The target is a DUF427 domain-containing protein, or possibly a single domain of it. The binding site spans several short strands and their adjoining loops, offering aromatic side chains, acidic groups and exposed backbone.

The target sequence: MKAIWNDIVLAESDDTVVVEGNHYFPPESLNENYLQTSDHRTTCPWKGRAHYYDLVENGTRAENAAWYYPDPSDEASEIKDHVAFYTSQVEVTE

The starting design, a 90-residue minibinder: MLERAKEISKKIISLAIKSTPKTFDKEKARKLIRELLELAKKAPKEEKEAYKKLLKKLIGPGEFHEGSISEGIGKMAKKEYKEVFGKDLQ

Modelled complex:
């Protein structure tokens, strides 16, 4: 799987975890040069509290376009620190 | 009764985990939610807080990421709860 934004491969892995139709990329597969931490938070009562990244390249920014769970509930322990992307902004493909 | 309610909650979450937006069986989810609510309605006094916790796990605080299956389940559960109990879950 690849996550592509602004012609950049943000992540590439054969070990993504699929939950609710979202591919969650292992943290080691991320290209962190294009990720900035965001203060935005949401809470899923059975996945946990989501943290967000902005995507940033050459003055282009996609705010809160990626999310992850650093401290997931037991039901979501498999996706701990894995990153998913909004497919409205990020191409997720094989 | 409470063990059955916990099983239903796990089935709803498993249905969400295993589904995509295209494959998600909304009617199956609605039936499971309704069954859970009927158990909650019949719950003995000492178990009512445990049922409330199970229902809050589905309905949540409303801060889901937009368009998720979990957001859809939460909205559905909130609507069904109000139909059964005549008020919103606290």
């Amino acid at each position: 799987m690849k996550a592509i934004w602004n012609d950049i491969v943000l992540a590439e892995s054969d070990d993504t975890v699929v939950v609710e139709g979202n591919h969650y990329f292992p943290p080691e597969s991320l290209n962190e040069n294009y990720l900035q931490t965001s203060d935005h938070r949401t809470t899923c009562p059975w996945k946990g509290r989501a943290h967000y990244y902005d995507l940033v390249e050459n003055g282009t920014r996609a705010e809160n376009a990626a999310w992850y769970y650093p401290d997931p509930s037991d039901e979501a322990s498999e996706i701990k620190d894995h990153v998913a992307f909004y497919t409205s902004q990020v191409e997720v493909t094989e | 009764m409470l063990e059955r309610a916990k099983e239903i909650s796990k089935k709803i979450i498993s249905l969400a985990i295993k589904s995509t937006p295209k494959t998600f069986d909304k009617e199956k989810a609605r039936k499971l939610i309704r069954e859970l609510l009927e158990l909650a309605k019949k719950a003995p006094k000492e178990e009512k807080e445990a049922y409330k916790k199970l229902l809050k796990k589905l309905i949540g605080p409303g801060e889901f990421h937009e368009g998720s299956i979990s957001e859809g389940i939460g909205k559905m559960a909130k609507k069904e709860y109000k139909e059964v109990f005549g008020k919103d879950l606290q």

Every structure and binding outcome here is computed rather than measured.

At the start, binder Ile13 and Ile17 in helix 1 and Lys57 in helix 3 gather around target Trp46. The binder loop after helix 3 runs along target Thr43 and Pro45 toward Trp67 and Tyr86, while helix 4 meets target Glu20. Each step mutates the incumbent, the best design so far, and is judged against it.

Problem: Is binder Ser19 to Asn favourable or unfavourable for binding?

Solution: Unfavourable, the prediction says. Ser19, in the loop after helix 1, makes a backbone-to-backbone hydrogen bond with target Gly21. The Asn variant cannot be placed reliably on the target. Asn has the same backbone groups, so the trouble may lie in how its larger side chain shapes the loop. Ser19 stays.

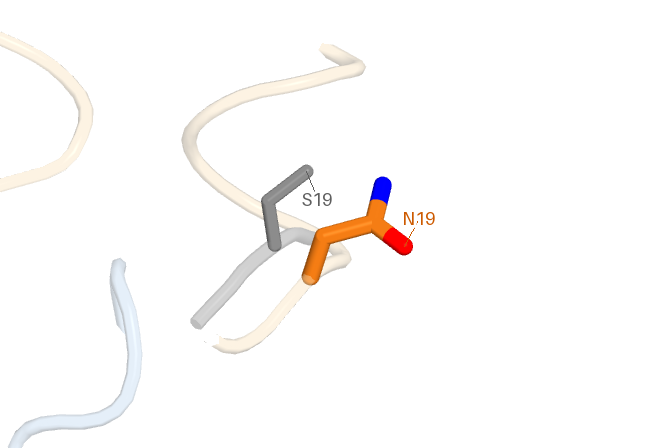
Ser19 to Asn, with the old side chain gray and the new one orange; target residues, blue in these close-ups, are too distant to appear here. Here and below, any dashes link polar atoms that lie close in one sampled model; some don't hold up in repeat predictions, and the text doesn't count them.

Problem: Does binder Ser70 to Thr favour binding or disfavour it?

Solution: It is predicted to disfavour it. From helix 4, Ser70 hydrogen-bonds to target Glu20 and Trp46, and its backbone also bonds to Glu20. Thr keeps the hydroxyl, yet no convincing complex emerges, suggesting that its extra methyl group crowds the spot or turns the hydroxyl away. The incumbent stands.

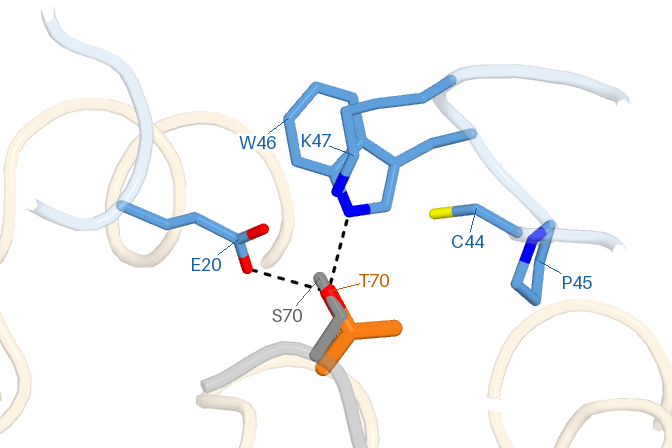
Ser70 to Thr beside target Glu20, Cys44, Pro45, Trp46 and Lys47.

Problem: What happens to binding with binder Glu63 to Pro and His65 to Pro?

Solution: It likely goes down, so both are dropped. In the incumbent's loop, Glu63 pairs its backbone with that of target Thr43, and His65 rests against target Trp67 and Tyr86. The variant's placement is uncertain. Proline lacks an amide hydrogen and restricts the backbone, so either mutation could distort this stretch.

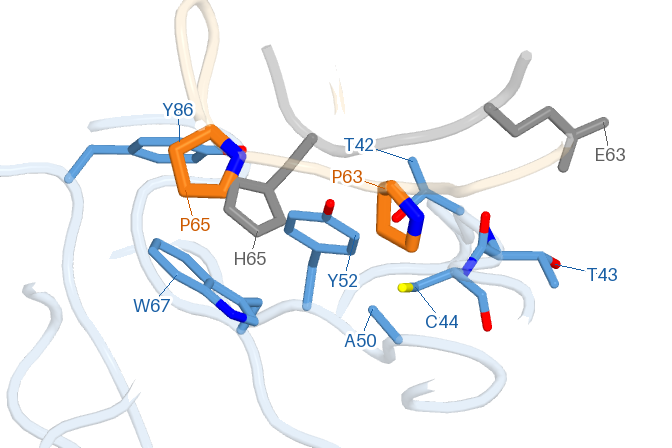
Glu63 to Pro and His65 to Pro, overlaid on the earlier pose near target Thr43, Tyr52, Trp67 and Tyr86.

Problem: Which label fits binder Gly60 to Trp with Ser70 to Val: beneficial, detrimental or neutral?

Solution: Detrimental, as modelled. Loop residue Gly60 only grazes target Pro45, while Ser70 bonds to target Glu20 and Trp46. The variant finds no dependable binding mode and is set aside. Val removes a hydroxyl and Trp adds great bulk, and either could be responsible.

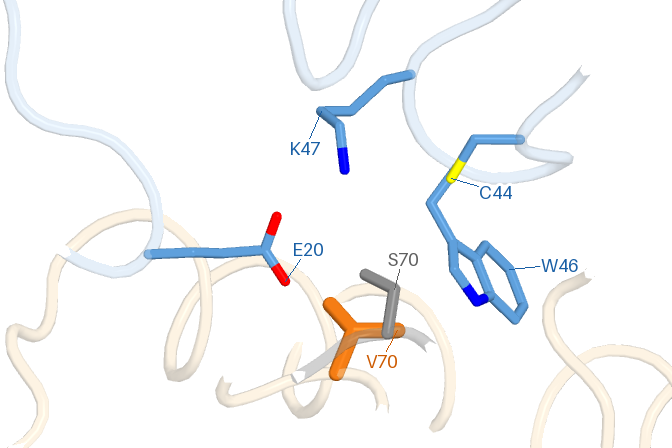
Ser70 to Val among target Glu20, Cys44, Trp46 and Lys47.

Problem: In short, what is the expected effect of binder Glu66 to His with Gly74 to Ala?

Solution: They are expected to enhance binding. Loop residue Glu66 only brushes target Tyr86. His66 hydrogen-bonds to target Tyr52 and Tyr86, lies against Trp67 and Tyr86, and reaches target Asn22 with a backbone hydrogen bond. Meanwhile, binder Lys57 stops leaning on target Trp46.

A polar ring plausibly suits this aromatic patch. Position 74 makes no lasting contact before or after, but Ala may steady helix 4, so the credit cannot be divided. Both mutations enter the incumbent.

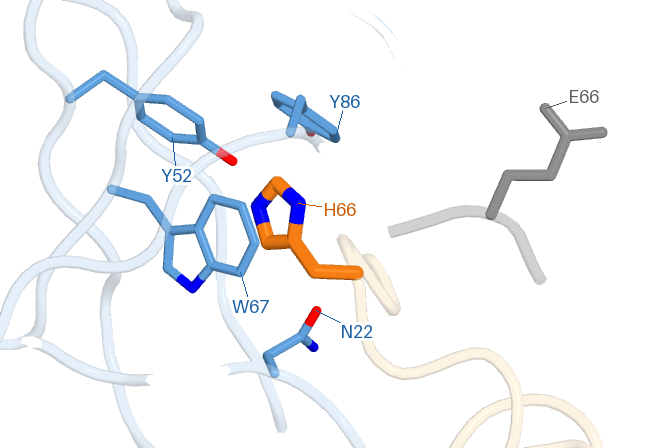
Glu66 to His near target Asn22, Tyr52, Trp67 and Tyr86, with the old binder overlaid on the new pose.

Problem: Are binder Ile17 to Trp, Glu63 to Trp and Ile69 to Val together favourable or unfavourable?

Solution: Unfavourable, by prediction. Ile17 sits against target Trp46 and shares a backbone hydrogen bond with target Glu20, which binder Ile69 also touches. Glu63 meets target Thr42 and Thr43. The variant has no trustworthy fit and is discarded. The large indoles may crowd the interface, or the shorter Val may give up useful packing.

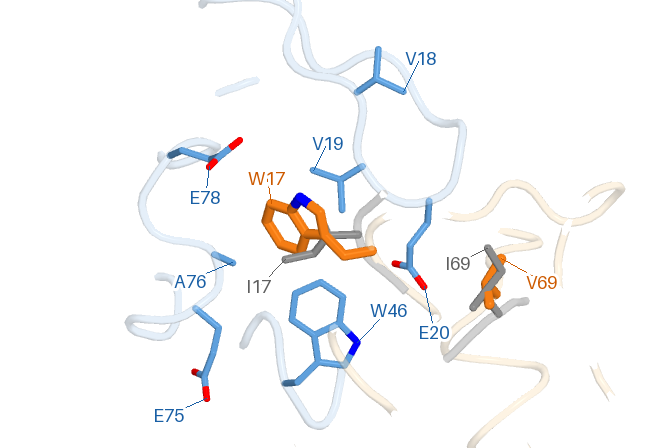
Ile17 to Trp and Ile69 to Val, with target residues including Val19, Glu20, Trp46 and Glu75.

Problem: Do binder Pro61 to Asp, His65 to Gln and Leu89 to Phe favour binding or disfavour it?

Solution: They favour it in the prediction. His65, which in this incumbent rests on target Thr42, becomes a Gln that keeps that contact, settles against target Trp67 and Tyr86, and hydrogen-bonds to Tyr52 and Tyr86. Its flexible amide seems well matched to tyrosine hydroxyls.

Asp61 loses proline's faint contact with target Pro45, and position 89, in the binder's tail, has no stable contact either way, though both could contribute indirectly. Binder His66 lets go of target Asn22 and Trp67, and binder Glu63 of target Thr42. All three mutations carry forward.

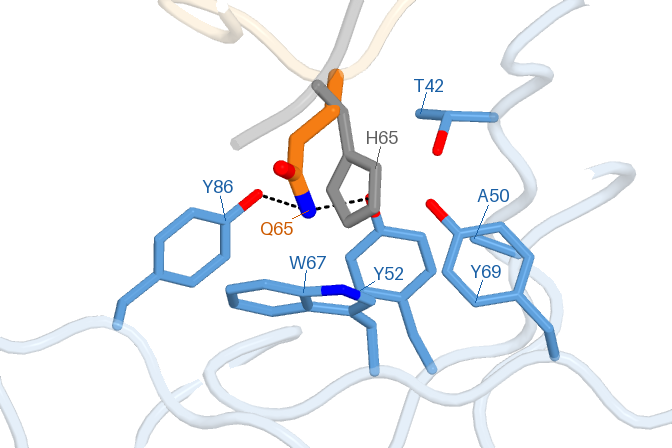
His65 to Gln among target Thr42, Ala50, Tyr52, Trp67, Tyr69 and Tyr86.

Problem: What happens to binding with binder Thr20 to Ser, Gly60 to Leu and Glu63 to Thr?

Solution: Predicted binding falls sharply. These loop positions respectively touch target Gly21, skim Pro45 and bond to the Thr43 backbone. The variant cannot be positioned with confidence. Lost packing at 20, lost glycine flexibility at 60 or branching near the backbone at 63 could each matter. None is kept.

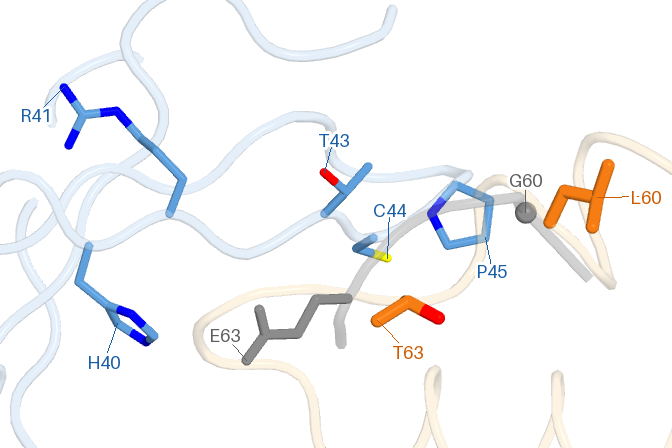
Glu63 to Thr and Gly60 to Leu, overlaid on the earlier pose near target His40, Arg41, Thr43 and Pro45.

Problem: Beneficial, detrimental or neutral: which describes binder Glu63 to Pro, Phe64 to Tyr and Gln65 to Glu?

Solution: Strongly detrimental, as computed, and the incumbent holds. This step rewrites the loop segment that bonds to target Thr43, covers Pro45 and engages Tyr52 and Tyr86, and it leaves no reliable complex. Pro may upset the backbone pairing, while Glu replaces a hydrogen-bond donor with a charge that is costly to bury.

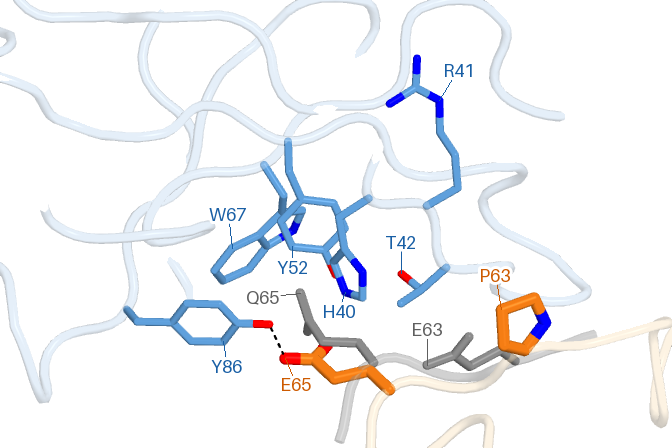
Gln65 to Glu and Glu63 to Pro near target Arg41, Thr42, Tyr52, Trp67 and Tyr86.

Problem: Briefly, what should we expect from binder Ala16 to Val, Glu63 to Leu and Gln65 to Val?

Solution: They are expected to diminish binding greatly. Ala16 in helix 1 lightly touches target Glu20 and Trp46, Glu63 pairs with target Thr43, and Gln65 bonds to the target tyrosines. Val65 cannot make those side-chain bonds, a plausible cost, but the variant's position is too uncertain to assign blame. All three are dropped.

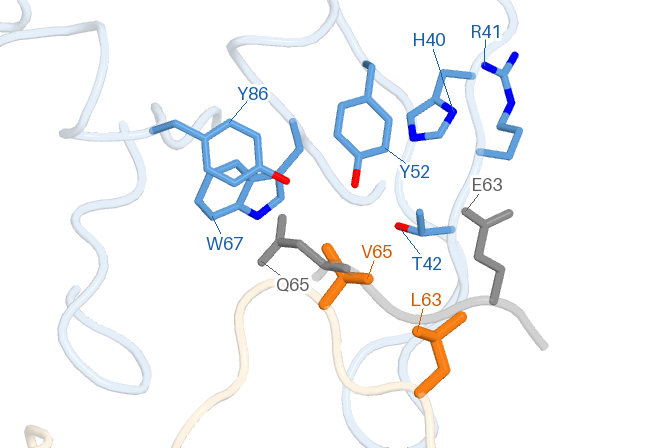
Gln65 to Val and Glu63 to Leu near target His40, Thr42, Tyr52, Trp67 and Tyr86.

Problem: Is binder Phe64 to Met favourable or unfavourable for binding?

Solution: Favourable, according to the prediction. Both side chains lie against target Pro45, so the contacts alone do not explain the gain. Flexible Met may mould to the proline ring more comfortably than a rigid phenyl group does. Met64 joins the incumbent.

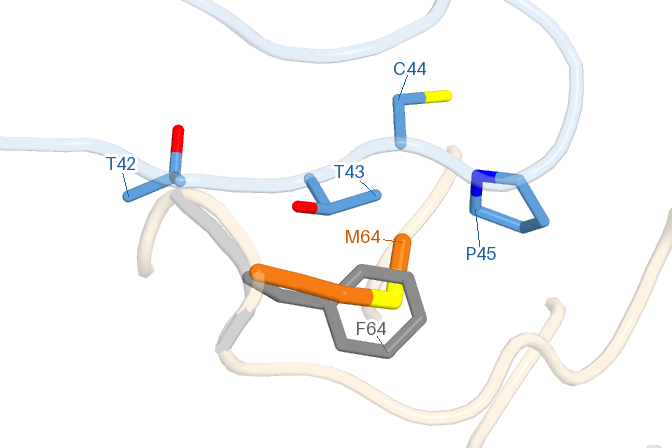
Phe64 to Met beside target Thr42, Thr43, Cys44 and Pro45.

Problem: Do binder Glu63 to Tyr and Gln65 to Pro favour binding or disfavour it?

Solution: They are predicted to disfavour it heavily. Tyr63 touches target Thr42 but loses the backbone bond to Thr43. Pro65 lies against target Thr42, Thr43 and Cys44, abandoning Gln's contacts with Tyr52, Trp67 and Tyr86. Binder Lys57 also loses its packing against target Glu75. Binder His66 picks up hydrogen bonds to target Asn22 and Tyr52, apparently too little compensation. The incumbent remains.

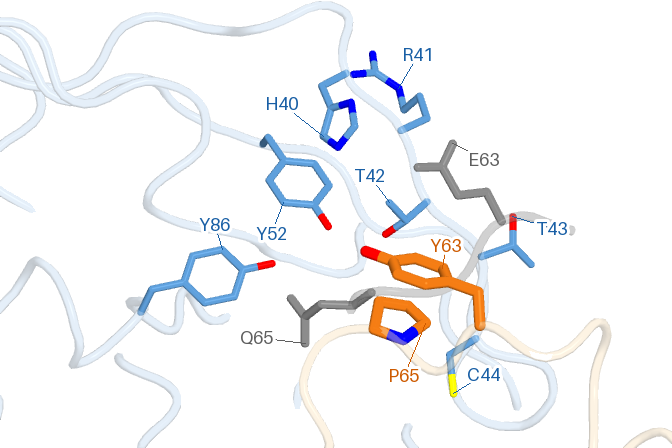
Gln65 to Pro and Glu63 to Tyr near target Thr42, Thr43, Cys44, Tyr52 and Tyr86.

Problem: What happens to binding with binder Gly60 to Ser, Gln65 to Ser and Ser70 to Tyr?

Solution: It is expected to drop steeply, so none is retained. No credible arrangement replaces the old one, in which Gly60 skims target Pro45. Ser65 is probably too short to bond to the target tyrosines as Gln does, and Tyr70 too large for serine's place between target Glu20 and Trp46.

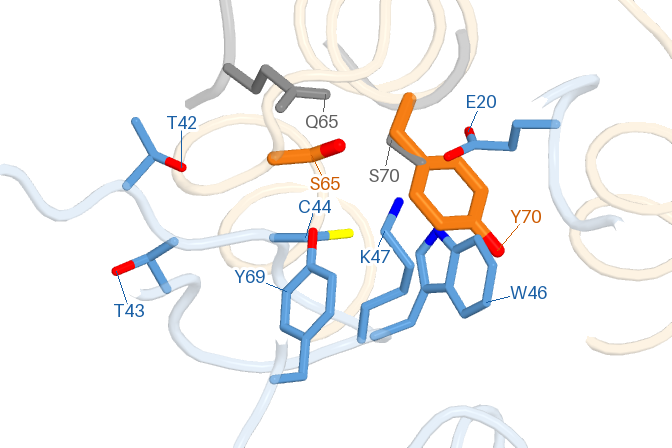
Ser70 to Tyr and Gln65 to Ser, overlaid on the earlier pose near target Glu20, Thr42, Trp46 and Lys47.

Problem: Which label suits binder Ile59 to Val with Met64 to Gln: beneficial, detrimental or neutral?

Solution: Markedly detrimental, as modelled. Ile59 in helix 3 just reaches target Pro45, and Met64 rests against it. The variant's docking is unresolved. Gln is about as long as Met but polar, which hints that Pro45 prefers a hydrophobic partner, though Val59 could also loosen the binder's own packing. Neither is kept.

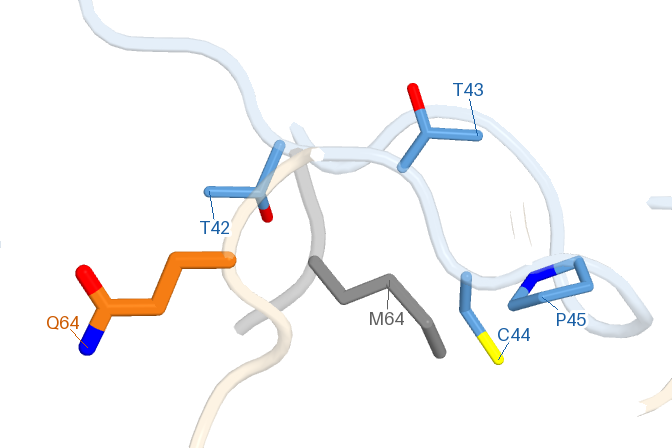
Met64 to Gln beside target Thr42, Thr43, Cys44 and Pro45.

Problem: What is the expected effect of binder Pro21 to Arg?

Solution: It is expected to have little or no effect. This loop proline makes only glancing contact with target Glu20. Arg could in principle pair with that acid, but it forms no persistent contact, suggesting a peripheral position. The incumbent keeps Pro21.

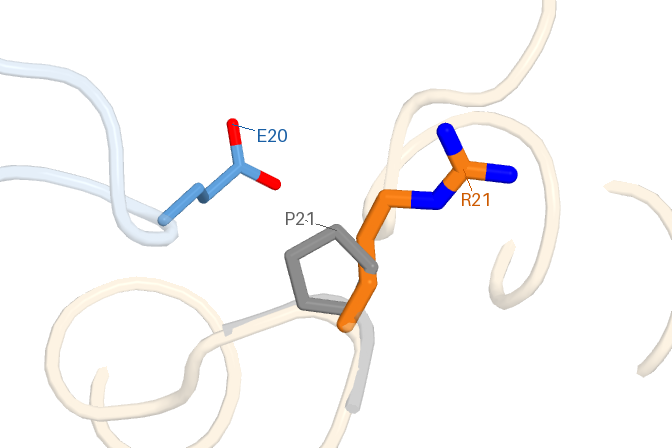
Pro21 to Arg near target Glu20.

Problem: Is binder His66 to Lys favourable or unfavourable for binding?

Solution: Favourable, as computed. By this step His66 has no stable contact with the target, and Lys makes none either, so the contacts leave the gain unexplained. Long-range attraction to the acidic target is one possibility, and altered loop behaviour is another. Lys66 is carried forward.

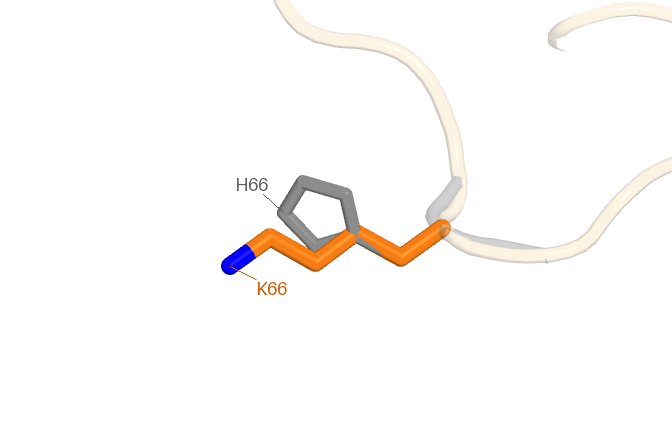
His66 to Lys, with no target residue near enough to draw.

Problem: Do binder Glu63 to Tyr and Met64 to Tyr favour binding or disfavour it?

Solution: They strongly disfavour it in the prediction. Tyr63 preserves the backbone bond to target Thr43, but Tyr64 leaves target Pro45 and only brushes Thr42 and Thr43. Binder Asp61 gains packing and a hydrogen bond with target Thr43, while binder Ile13 loses touch with target Glu75. Uncovering Pro45 is a plausible cause, though not an isolated one. Both mutations are discarded.

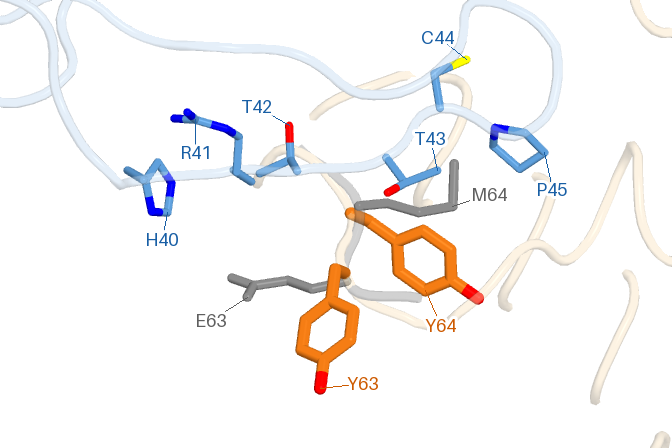
Glu63 to Tyr and Met64 to Tyr along target His40 through Pro45.

Problem: What happens to binding with binder Ala16 to Lys?

Solution: Predicted binding goes down a long way. Ala16 hardly reaches target Glu20 and Trp46, whereas Lys presses against both and bonds backbone to backbone with Glu20. However, binder Ile13 and Lys57 lose their packing against target Glu75. The longer side chain may shift the helices, gaining local contacts at the expense of the wider fit. Ala16 stays.

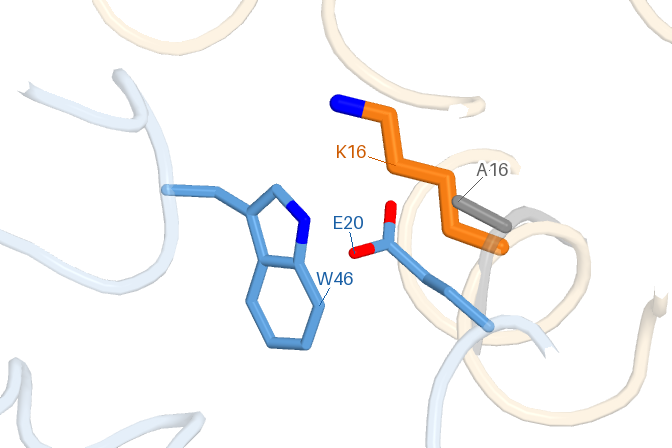
Ala16 to Lys beside target Glu20 and Trp46.

The best design overall carries Pro61 to Asp, Phe64 to Met, His65 to Gln, Glu66 to Lys (by way of His), Gly74 to Ala and Leu89 to Phe. It is predicted to bind far better than the start, with a confidently modelled interface.

Its sequence: MLERAKEISKKIISLAIKSTPKTFDKEKARKLIRELLELAKKAPKEEKEAYKKLLKKLIGDGEMQKGSISEGIAKMAKKEYKEVFGKDFQ

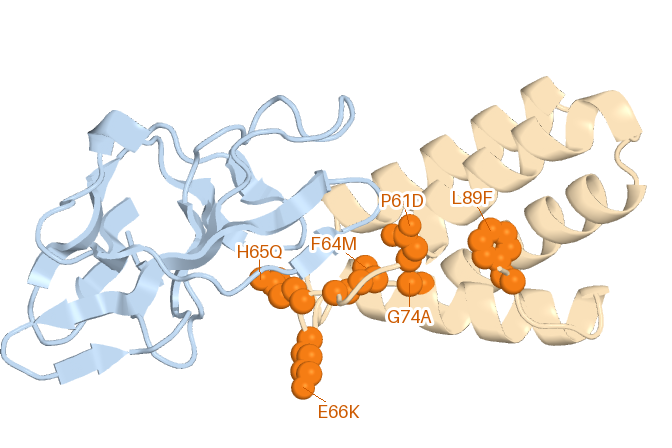
The whole final complex, with the target pale blue, the binder pale orange and side chains that differ from the start as orange spheres.

So what does this target want? Around target Trp46, the predictions favour hydrophobic packing from binder Ile13 and Ile17, with Lys57 alongside forming a salt bridge to target Glu75. The backbones of binder Ile17 and Ser19 pair with target Glu20 and Gly21, supported by binder Thr20 and Ile69. Small side chains suit this region: Ala at 16, Ser at 19, and Ser at 70, which ends up hydrogen-bonded to target Glu20, Trp46 and Lys47. A larger residue at each, tried alone, lowers predicted binding.

In the loop after helix 3, the predictions favour a backbone bond from binder 63 to target Thr43, a flexible hydrophobe such as Met at 64 against target Pro45, and Gln's neutral amide at 65 for target Tyr52, Trp67 and Tyr86. Lys is preferred to His at 66, despite lacking a steady partner. With less certainty, because these mutations come in groups, the predictions argue against replacing binder Gly60 or Glu63, putting proline at 63 or 65, or using Gln or Tyr at 64.